Researcher: The target is the tellurite resistance protein TerB from Cytophagales, possibly a single domain of it: MDSTTKKALLLLKSLIFHYHGLDEEEREMLEKTADSIQAKDEMEWANNFIAEDYLSAFKRSRQFLSKVFIRMNESDRVKYLMEVWEETHKKGYVTEMETTAILTLSKDWQVEKKFLERVKD

The starting nanobody, numbered sequentially along its chain, is: QVQLVESGGGPVEAGGSLRLSCAASGRSFGMYAYAWFRQAPGKEREFLSVLSSPYGKTSIADSVKGRFTMSRDPAKITVYLQMNGLKPEDTAVYYCAAFLASSDSDLEDPDEYDDWGQGTQVTVSS

Computed backbone of the complex, before any changes:
Amino acid sequence: MDSTTKKALLLLKSLIFHYHGLDEEEREMLEKTADSIQAKDEMEWANNFIAEDYLSAFKRSRQFLSKVFIRMNESDRVKYLMEVWEETHKKGYVTEMETTAILTLSKDWQVEKKFLERVKD
Amino acid sequence: QVQLVESGGGPVEAGGSLRLSCAASGRSFGMYAYAWFRQAPGKEREFLSVLSSPYGKTSIADSVKGRFTMSRDPAKITVYLQMNGLKPEDTAVYYCAAFLASSDSDLEDPDEYDDWGQGTQVTVSS
Repeated sequence: MDSTTKKALLLLKSLIFHYHGLDEEEREMLEKTADSIQAKDEMEWANNFIAEDYLSAFKRSRQFLSKVFIRMNESDRVKYLMEVWEETHKKGYVTEMETTAILTLSKDWQVEKKFLERVKD
Repeated sequence: QVQLVESGGGPVEAGGSLRLSCAASGRSFGMYAYAWFRQAPGKEREFLSVLSSPYGKTSIADSVKGRFTMSRDPAKITVYLQMNGLKPEDTAVYYCAAFLASSDSDLEDPDEYDDWGQGTQVTVSS
């Protein structure tokens, strides 16, 4: 897996987790992801990418993520959205902003209907 | 699927107000489109109002525009219908409904809705 793909995977999770303030549990989830794909540097890059300007972070992340994820097959795009969706639910709540962010990404990546089918299941 | 329970119905005098509540359950509250419908005896189910998923679509039927307002409280996992200026013709069973809408779904079509509450009776006396 190349570094750009690693950055995109960690940015996806870091972006969504920052709606909760990136608490200790979310930081641990992010670290486990980074360890599993040998992406510690990419994890730090993703956190810094967001922290550089929180007000523009979502717009900037959409642009970066779209360029990377659209090259993946459709099932992988849906899989990574489902992973972050399920991870947010383990905390016992999902904010409207997290929901909006994930749905917007699903449309950006041209998998909206497939993602909704998986959420329904 | 989401489970829906309406409350807040009952008798009210013409010109009065009621607020209906629809308590939802399920993991994905913020992804569902939520709508209010009503059904008077012998009539078809009538669309009243919808608050969609985060795509930001809302709609309200012309017959109740200016009198009814829909809102939601994500913290309580509840949607509301505020009904003002009630008339005898508003007498009906009021239903809350939900489905997972895509960005191009028809939010006013009752056939799109997978989950329905049991309904709450509103009776407006003259």

Where is the site?

Modeller: It is a mostly helical surface of TerB, spanning W85 to K120, with a loop at V94 and T95. The starting nanobody has no reliable placement on the target. All structures and outcomes here are computational predictions, judged at the interface rather than measured.

Researcher: The first step is D114V, in the binder's CDR3. What happens?

Modeller: It ranks lower than the start. Valine removes a negative charge, but neither version settles into a trustworthy pose, so contacts cannot explain the result.

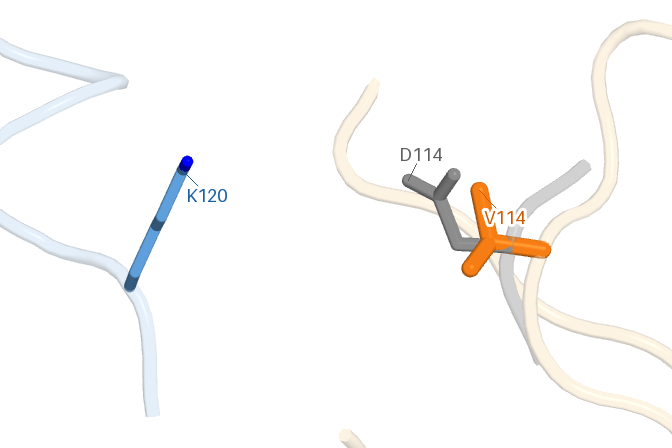
D114V near target K120, with the old side chain in gray, the new one in orange and the target in blue. Each close-up shows one of several predicted models, with close polar atoms joined by dashes; the text follows the consensus of the predictions, so the two can differ.

Researcher: What about M31I, in CDR1?

Modeller: It ranks higher and becomes the running best. A credible pose now appears, with I31 nestled against target W85, T99, L103, L116 and V119. This patch is largely hydrophobic, and branched isoleucine may fill it more snugly than flexible methionine.

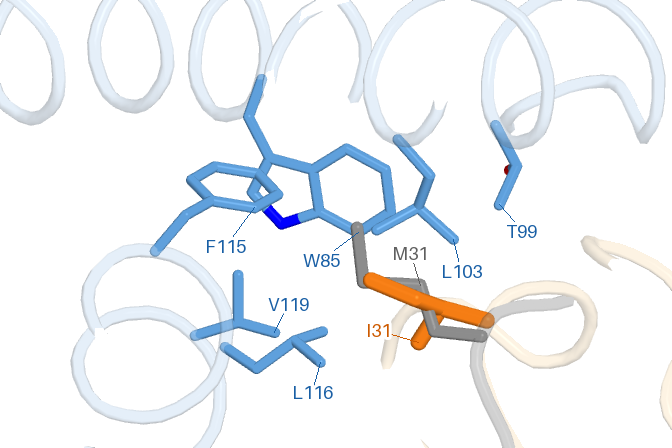
M31I with target W85, T99, L103, L116 and V119.

Researcher: Next is G30Y/P54A, in CDR1 and CDR2.

Modeller: The calculation strongly favors the pair, and both mutations carry forward. Binder G30 only grazes target T99, whereas Y30 lies against T95, E96 and T99. Binder P54 rests on L103, while A54 just brushes T99, T100 and L103. The tyrosine ring plausibly adds useful surface, though this step cannot divide the credit.

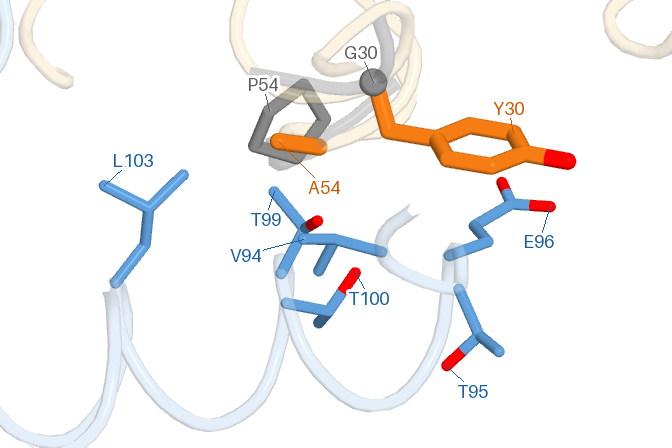
G30Y/P54A with target T95, E96, T99, T100 and L103.

Researcher: How does L100F in CDR3 fare?

Modeller: It underperforms badly in silico. Phenylalanine meets target V119 and K120, as leucine does. Binder S53 gains contact with E96, but I31 loses T99 and V119. The larger ring may nudge I31 out of its seat.

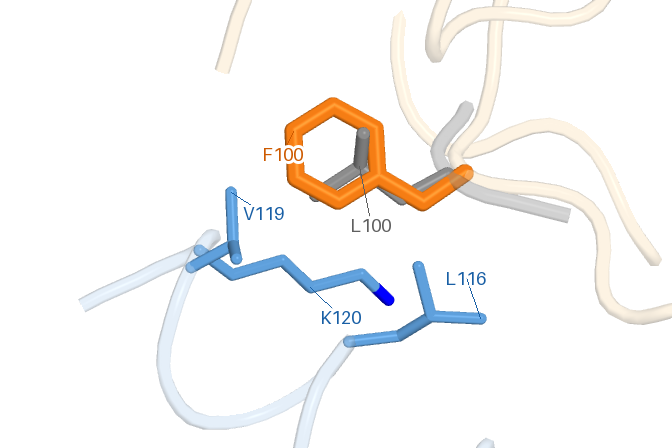
L100F with target L116, V119 and K120.

Researcher: And D114E?

Modeller: It ranks about level with the running best, so aspartate stays. In this pose, binder D114 forms a salt bridge with target K120. Glutamate keeps the bridge and also leans against the lysine, which suggests that charge matters more here than length.

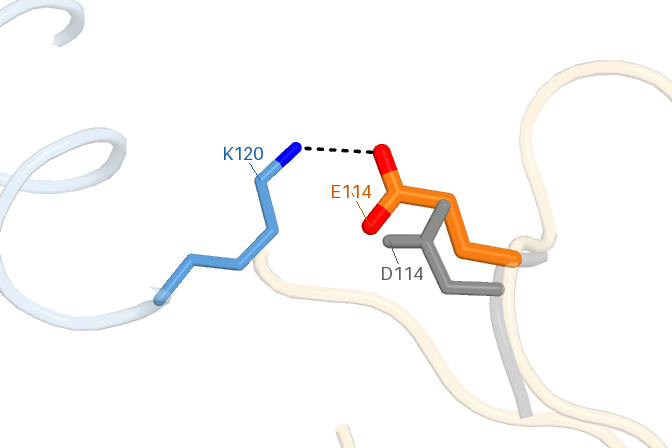
D114E with target K120.

Researcher: What does S103P do in CDR3?

Modeller: It is far less likely to bind, by the model. Binder S103 touches target K107 and hydrogen-bonds to E112 through both backbone and side chain. With proline, the pose becomes unreliable. Proline has neither a backbone NH nor a hydroxyl and restricts the loop's shape, any of which could be responsible.

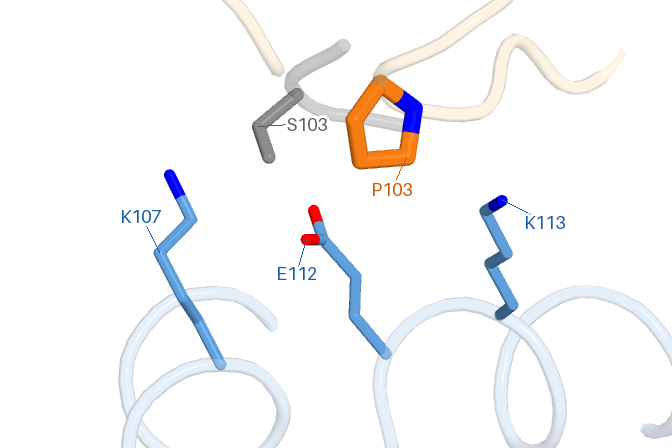
S103P with target K107, E112 and K113.

Researcher: Take I31V/S53D, in CDR1 and CDR2.

Modeller: That ranks far lower. The shorter V31 keeps target W85 and L103 but loses T99, L116 and V119. Binder S53 only skims E96, and D53 puts a negative charge beside that glutamate. Thinner packing and repulsion could both contribute.

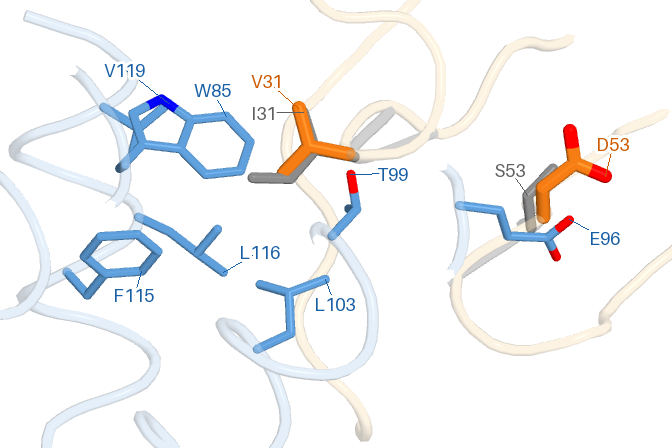
I31V/S53D with target W85, E96, T99, L103, L116 and V119.

Researcher: How about I31P/Y55A, in the same loops?

Modeller: The calculation heavily disfavors it. Of isoleucine's partners, P31 retains only target W85 and T99. Binder Y55 lies on L103 and hydrogen-bonds to E112, while A55 holds no lasting contact. Binder S53 gains a hydrogen bond to E96, and R27 leaves H89. Both mutations thin the cover over the hydrophobic patch, a likely cost.

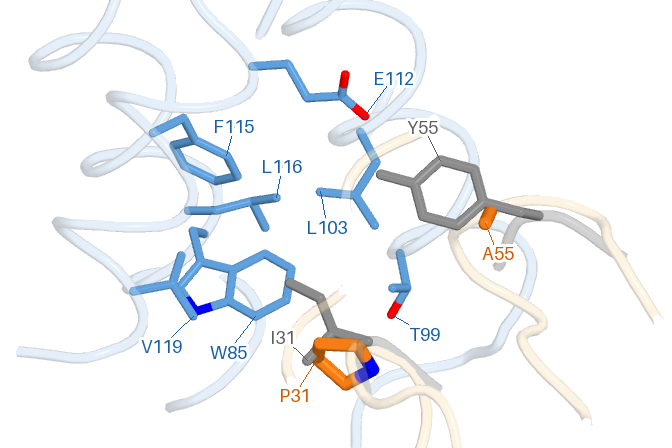
I31P/Y55A with target W85, T99, L103, E112, L116 and V119.

Researcher: What does I31L give?

Modeller: It ranks lower than the running best. Leucine reaches the same target residues as isoleucine, and binder R27 even adds a backbone hydrogen bond to H89. The contacts do not explain the drop, though the different branching may fit less well.

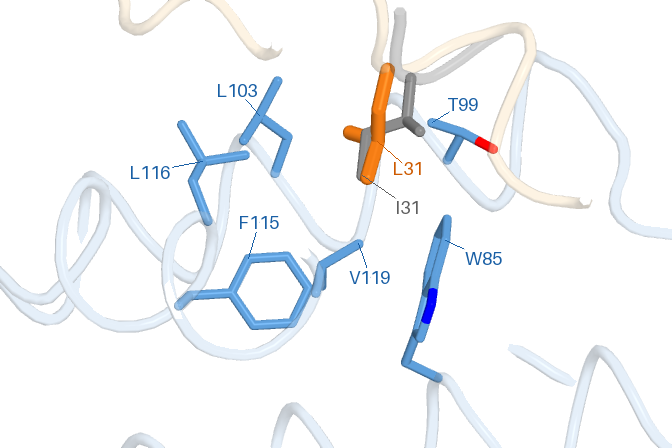
I31L with target W85, T99, L103, L116 and V119.

Researcher: And Y30S/I31L?

Modeller: This pair underperforms by a wide margin in silico. S30 keeps target T99 but gives up tyrosine's contacts with T95 and E96. L31 misses L116, and binder S102 loses E112, while Q1 and R27 gain backbone hydrogen bonds to target D121, and R27 to H89. The drop exceeds that of I31L alone, suggesting that the tyrosine matters.

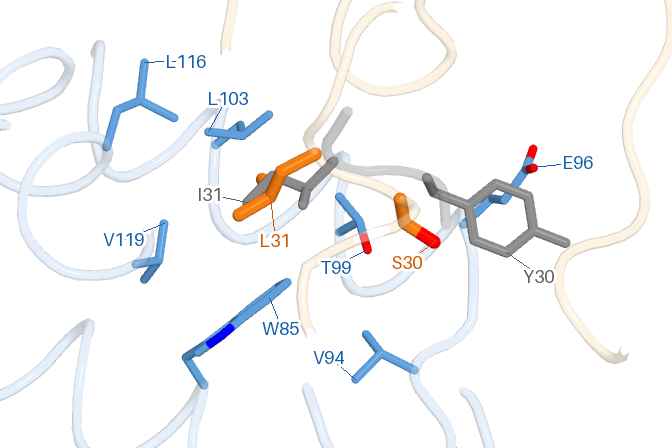
Y30S/I31L with target W85, E96, T99, L103, L116 and V119.

Researcher: Next comes S28N/S102I, in CDR1 and CDR3.

Modeller: It is less likely to bind, by the model. Binder S28 touches target W85 and hydrogen-bonds to H89. N28 keeps that bond, leaves W85, and adds bonds to D121 and the V119 backbone. I102 meets E112 and K113, as serine does. Binder Q1, R27 and Y32 also bond to D121, but R27 loses H89, and I31 loses T99 and L103. The new polar contacts may come at the expense of central packing.

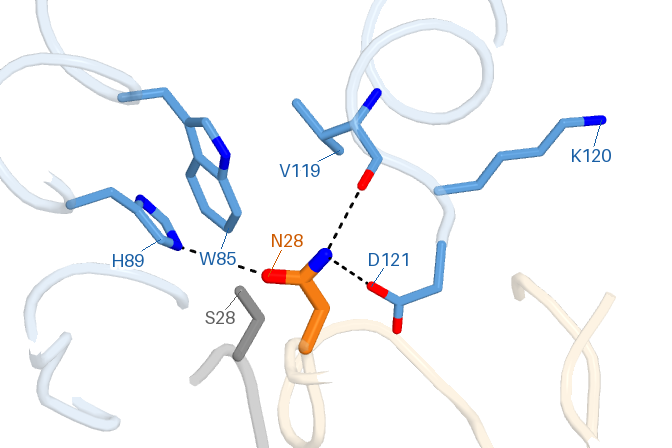
S28N with target W85, H89, V119 and D121.

Researcher: What happens with I31V/D114L?

Modeller: It ranks much lower. V31 again keeps only target W85 and L103, and L114 cannot form the salt bridge to K120. Binder L100 also loses V119. New hydrogen bonds, from Q1 and Y32 to D121 and from S53 to E96, apparently cannot compensate. Either mutation could drive the decline.

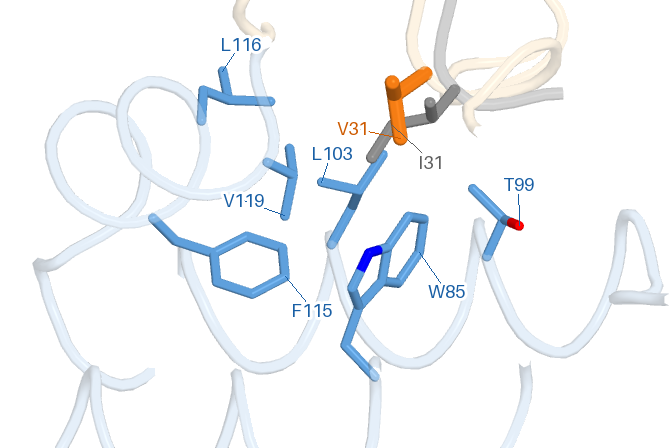
I31V with target W85, T99, L103, L116 and V119.

Researcher: And Y30N/I31L?

Modeller: It is strongly disfavored by the calculation. Like serine, N30 keeps only target T99. Again L31 misses L116 and binder S102 loses E112, while Q1 and Y32 bond to the D121 backbone. With I31L present, neither small polar residue seems able to replace the ring.

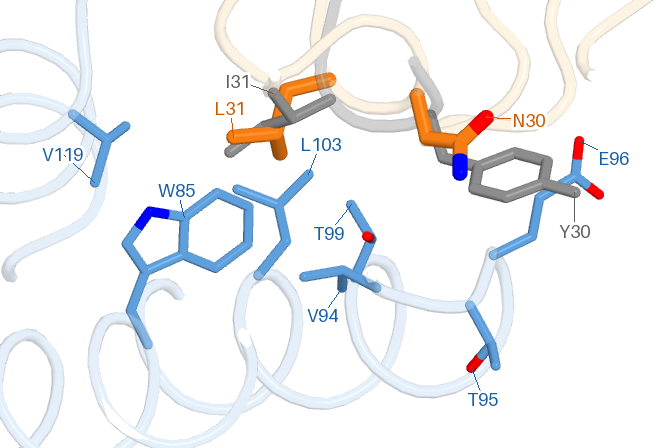
Y30N/I31L with target W85, T95, E96, T99, L103 and V119.

Researcher: What about R27A, in CDR1?

Modeller: The ranking is essentially unchanged, and arginine stays. Binder R27 rests against target H89, whereas alanine has no steady partner. That contact therefore seems to contribute little.

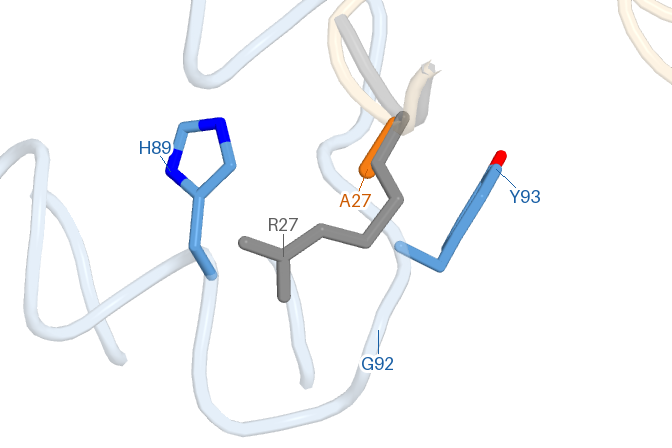
R27A with target H89, G92 and Y93.

Researcher: How does S52A/Y55R in CDR2 do?

Modeller: It outperforms the running best in silico and takes its place. Binder position 52 makes no steady target contact either way. R55 keeps tyrosine's contact with target L103 and turns the hydrogen bond to E112 into a salt bridge, while A54 settles onto T99. Arginine's long stem and charged tip suit a leucine beside a glutamate, although S52A may help indirectly.

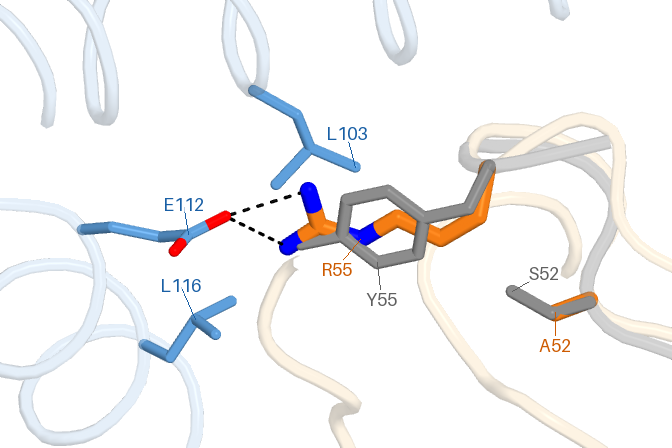
S52A/Y55R with target L103, E112 and L116.

Researcher: Then S28A/D104L, in CDR1 and CDR3?

Modeller: The design becomes much less likely to bind, by the model. Binder S28's hydrogen bond to target H89 and D104's salt bridge to K113 both vanish, and neither replacement finds a stable partner. The pose shifts, with binder R27 leaving H89 and S102 leaving K113. These polar links may hold the nanobody in register, but their effects are not separated.

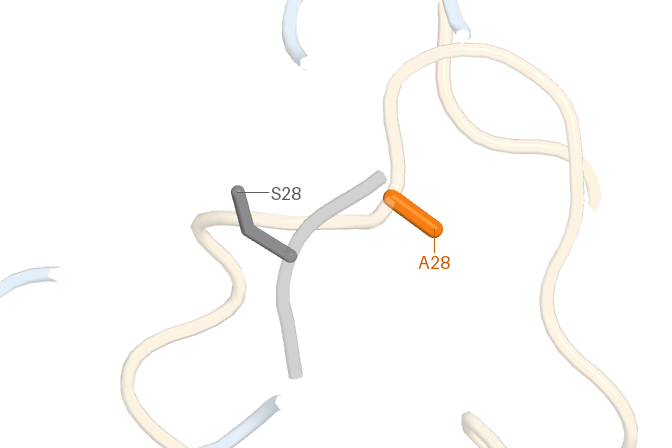
S28A, with the old binder laid onto the new pose and no target residue near enough to draw.

Researcher: And S28I?

Modeller: It ranks lower. Isoleucine sits against target W85 and H89 but cannot make serine's hydrogen bond to H89, and binder R27 loses that histidine too. Since the asparagine design keeps the bond and also falls, serine's small size may matter alongside its hydroxyl.

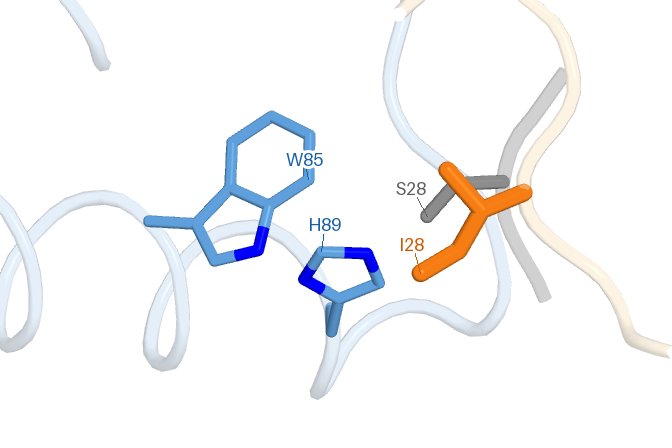
S28I with target W85 and H89.

Researcher: Which design is best overall?

Modeller: The one carrying G30Y/M31I/S52A/P54A/Y55R, which ranks far above the start and has a confidently predicted interface: QVQLVESGGGPVEAGGSLRLSCAASGRSFYIYAYAWFRQAPGKEREFLSVLASARGKTSIADSVKGRFTMSRDPAKITVYLQMNGLKPEDTAVYYCAAFLASSDSDLEDPDEYDDWGQGTQVTVSS

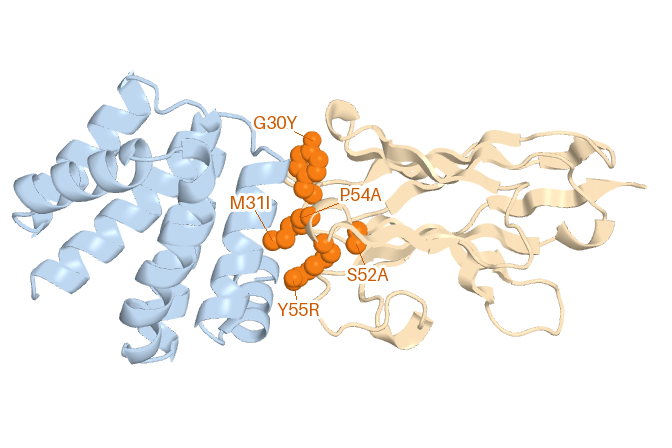
The final complex, with the target in pale blue, the binder in pale orange and side chains that differ from the start as orange spheres.

Researcher: What does this target want from a binder?

Modeller: The predictions favor a closely fitted hydrophobic center. Isoleucine at binder position 31 covers target W85, T99, L103, L116 and V119, and leucine at 100 meets L116, V119 and K120. Tyrosine at 30 spreads over target V94 to E96 and T99, while alanine at 54 touches T99 and bonds to T100 through its backbone.

Around that center, they favor complementary charges: binder R55 with target E112, framework R72 with E96, D104 with K113, and either acidic residue at 114 with K120. Serines at binder positions 28 and 103 supply hydrogen bonds to H89 and E112, while position 27 tolerates alanine.

The calculation disfavors leucine at 31, phenylalanine at 100, proline at 103 and isoleucine at 28. Paired mutations also caution against valine or proline at 31, small polar residues at 30, an acid facing target E96, and hydrophobic replacements for the salt bridges. Designs that gain hydrogen bonds to target D121 while loosening the center consistently rank lower.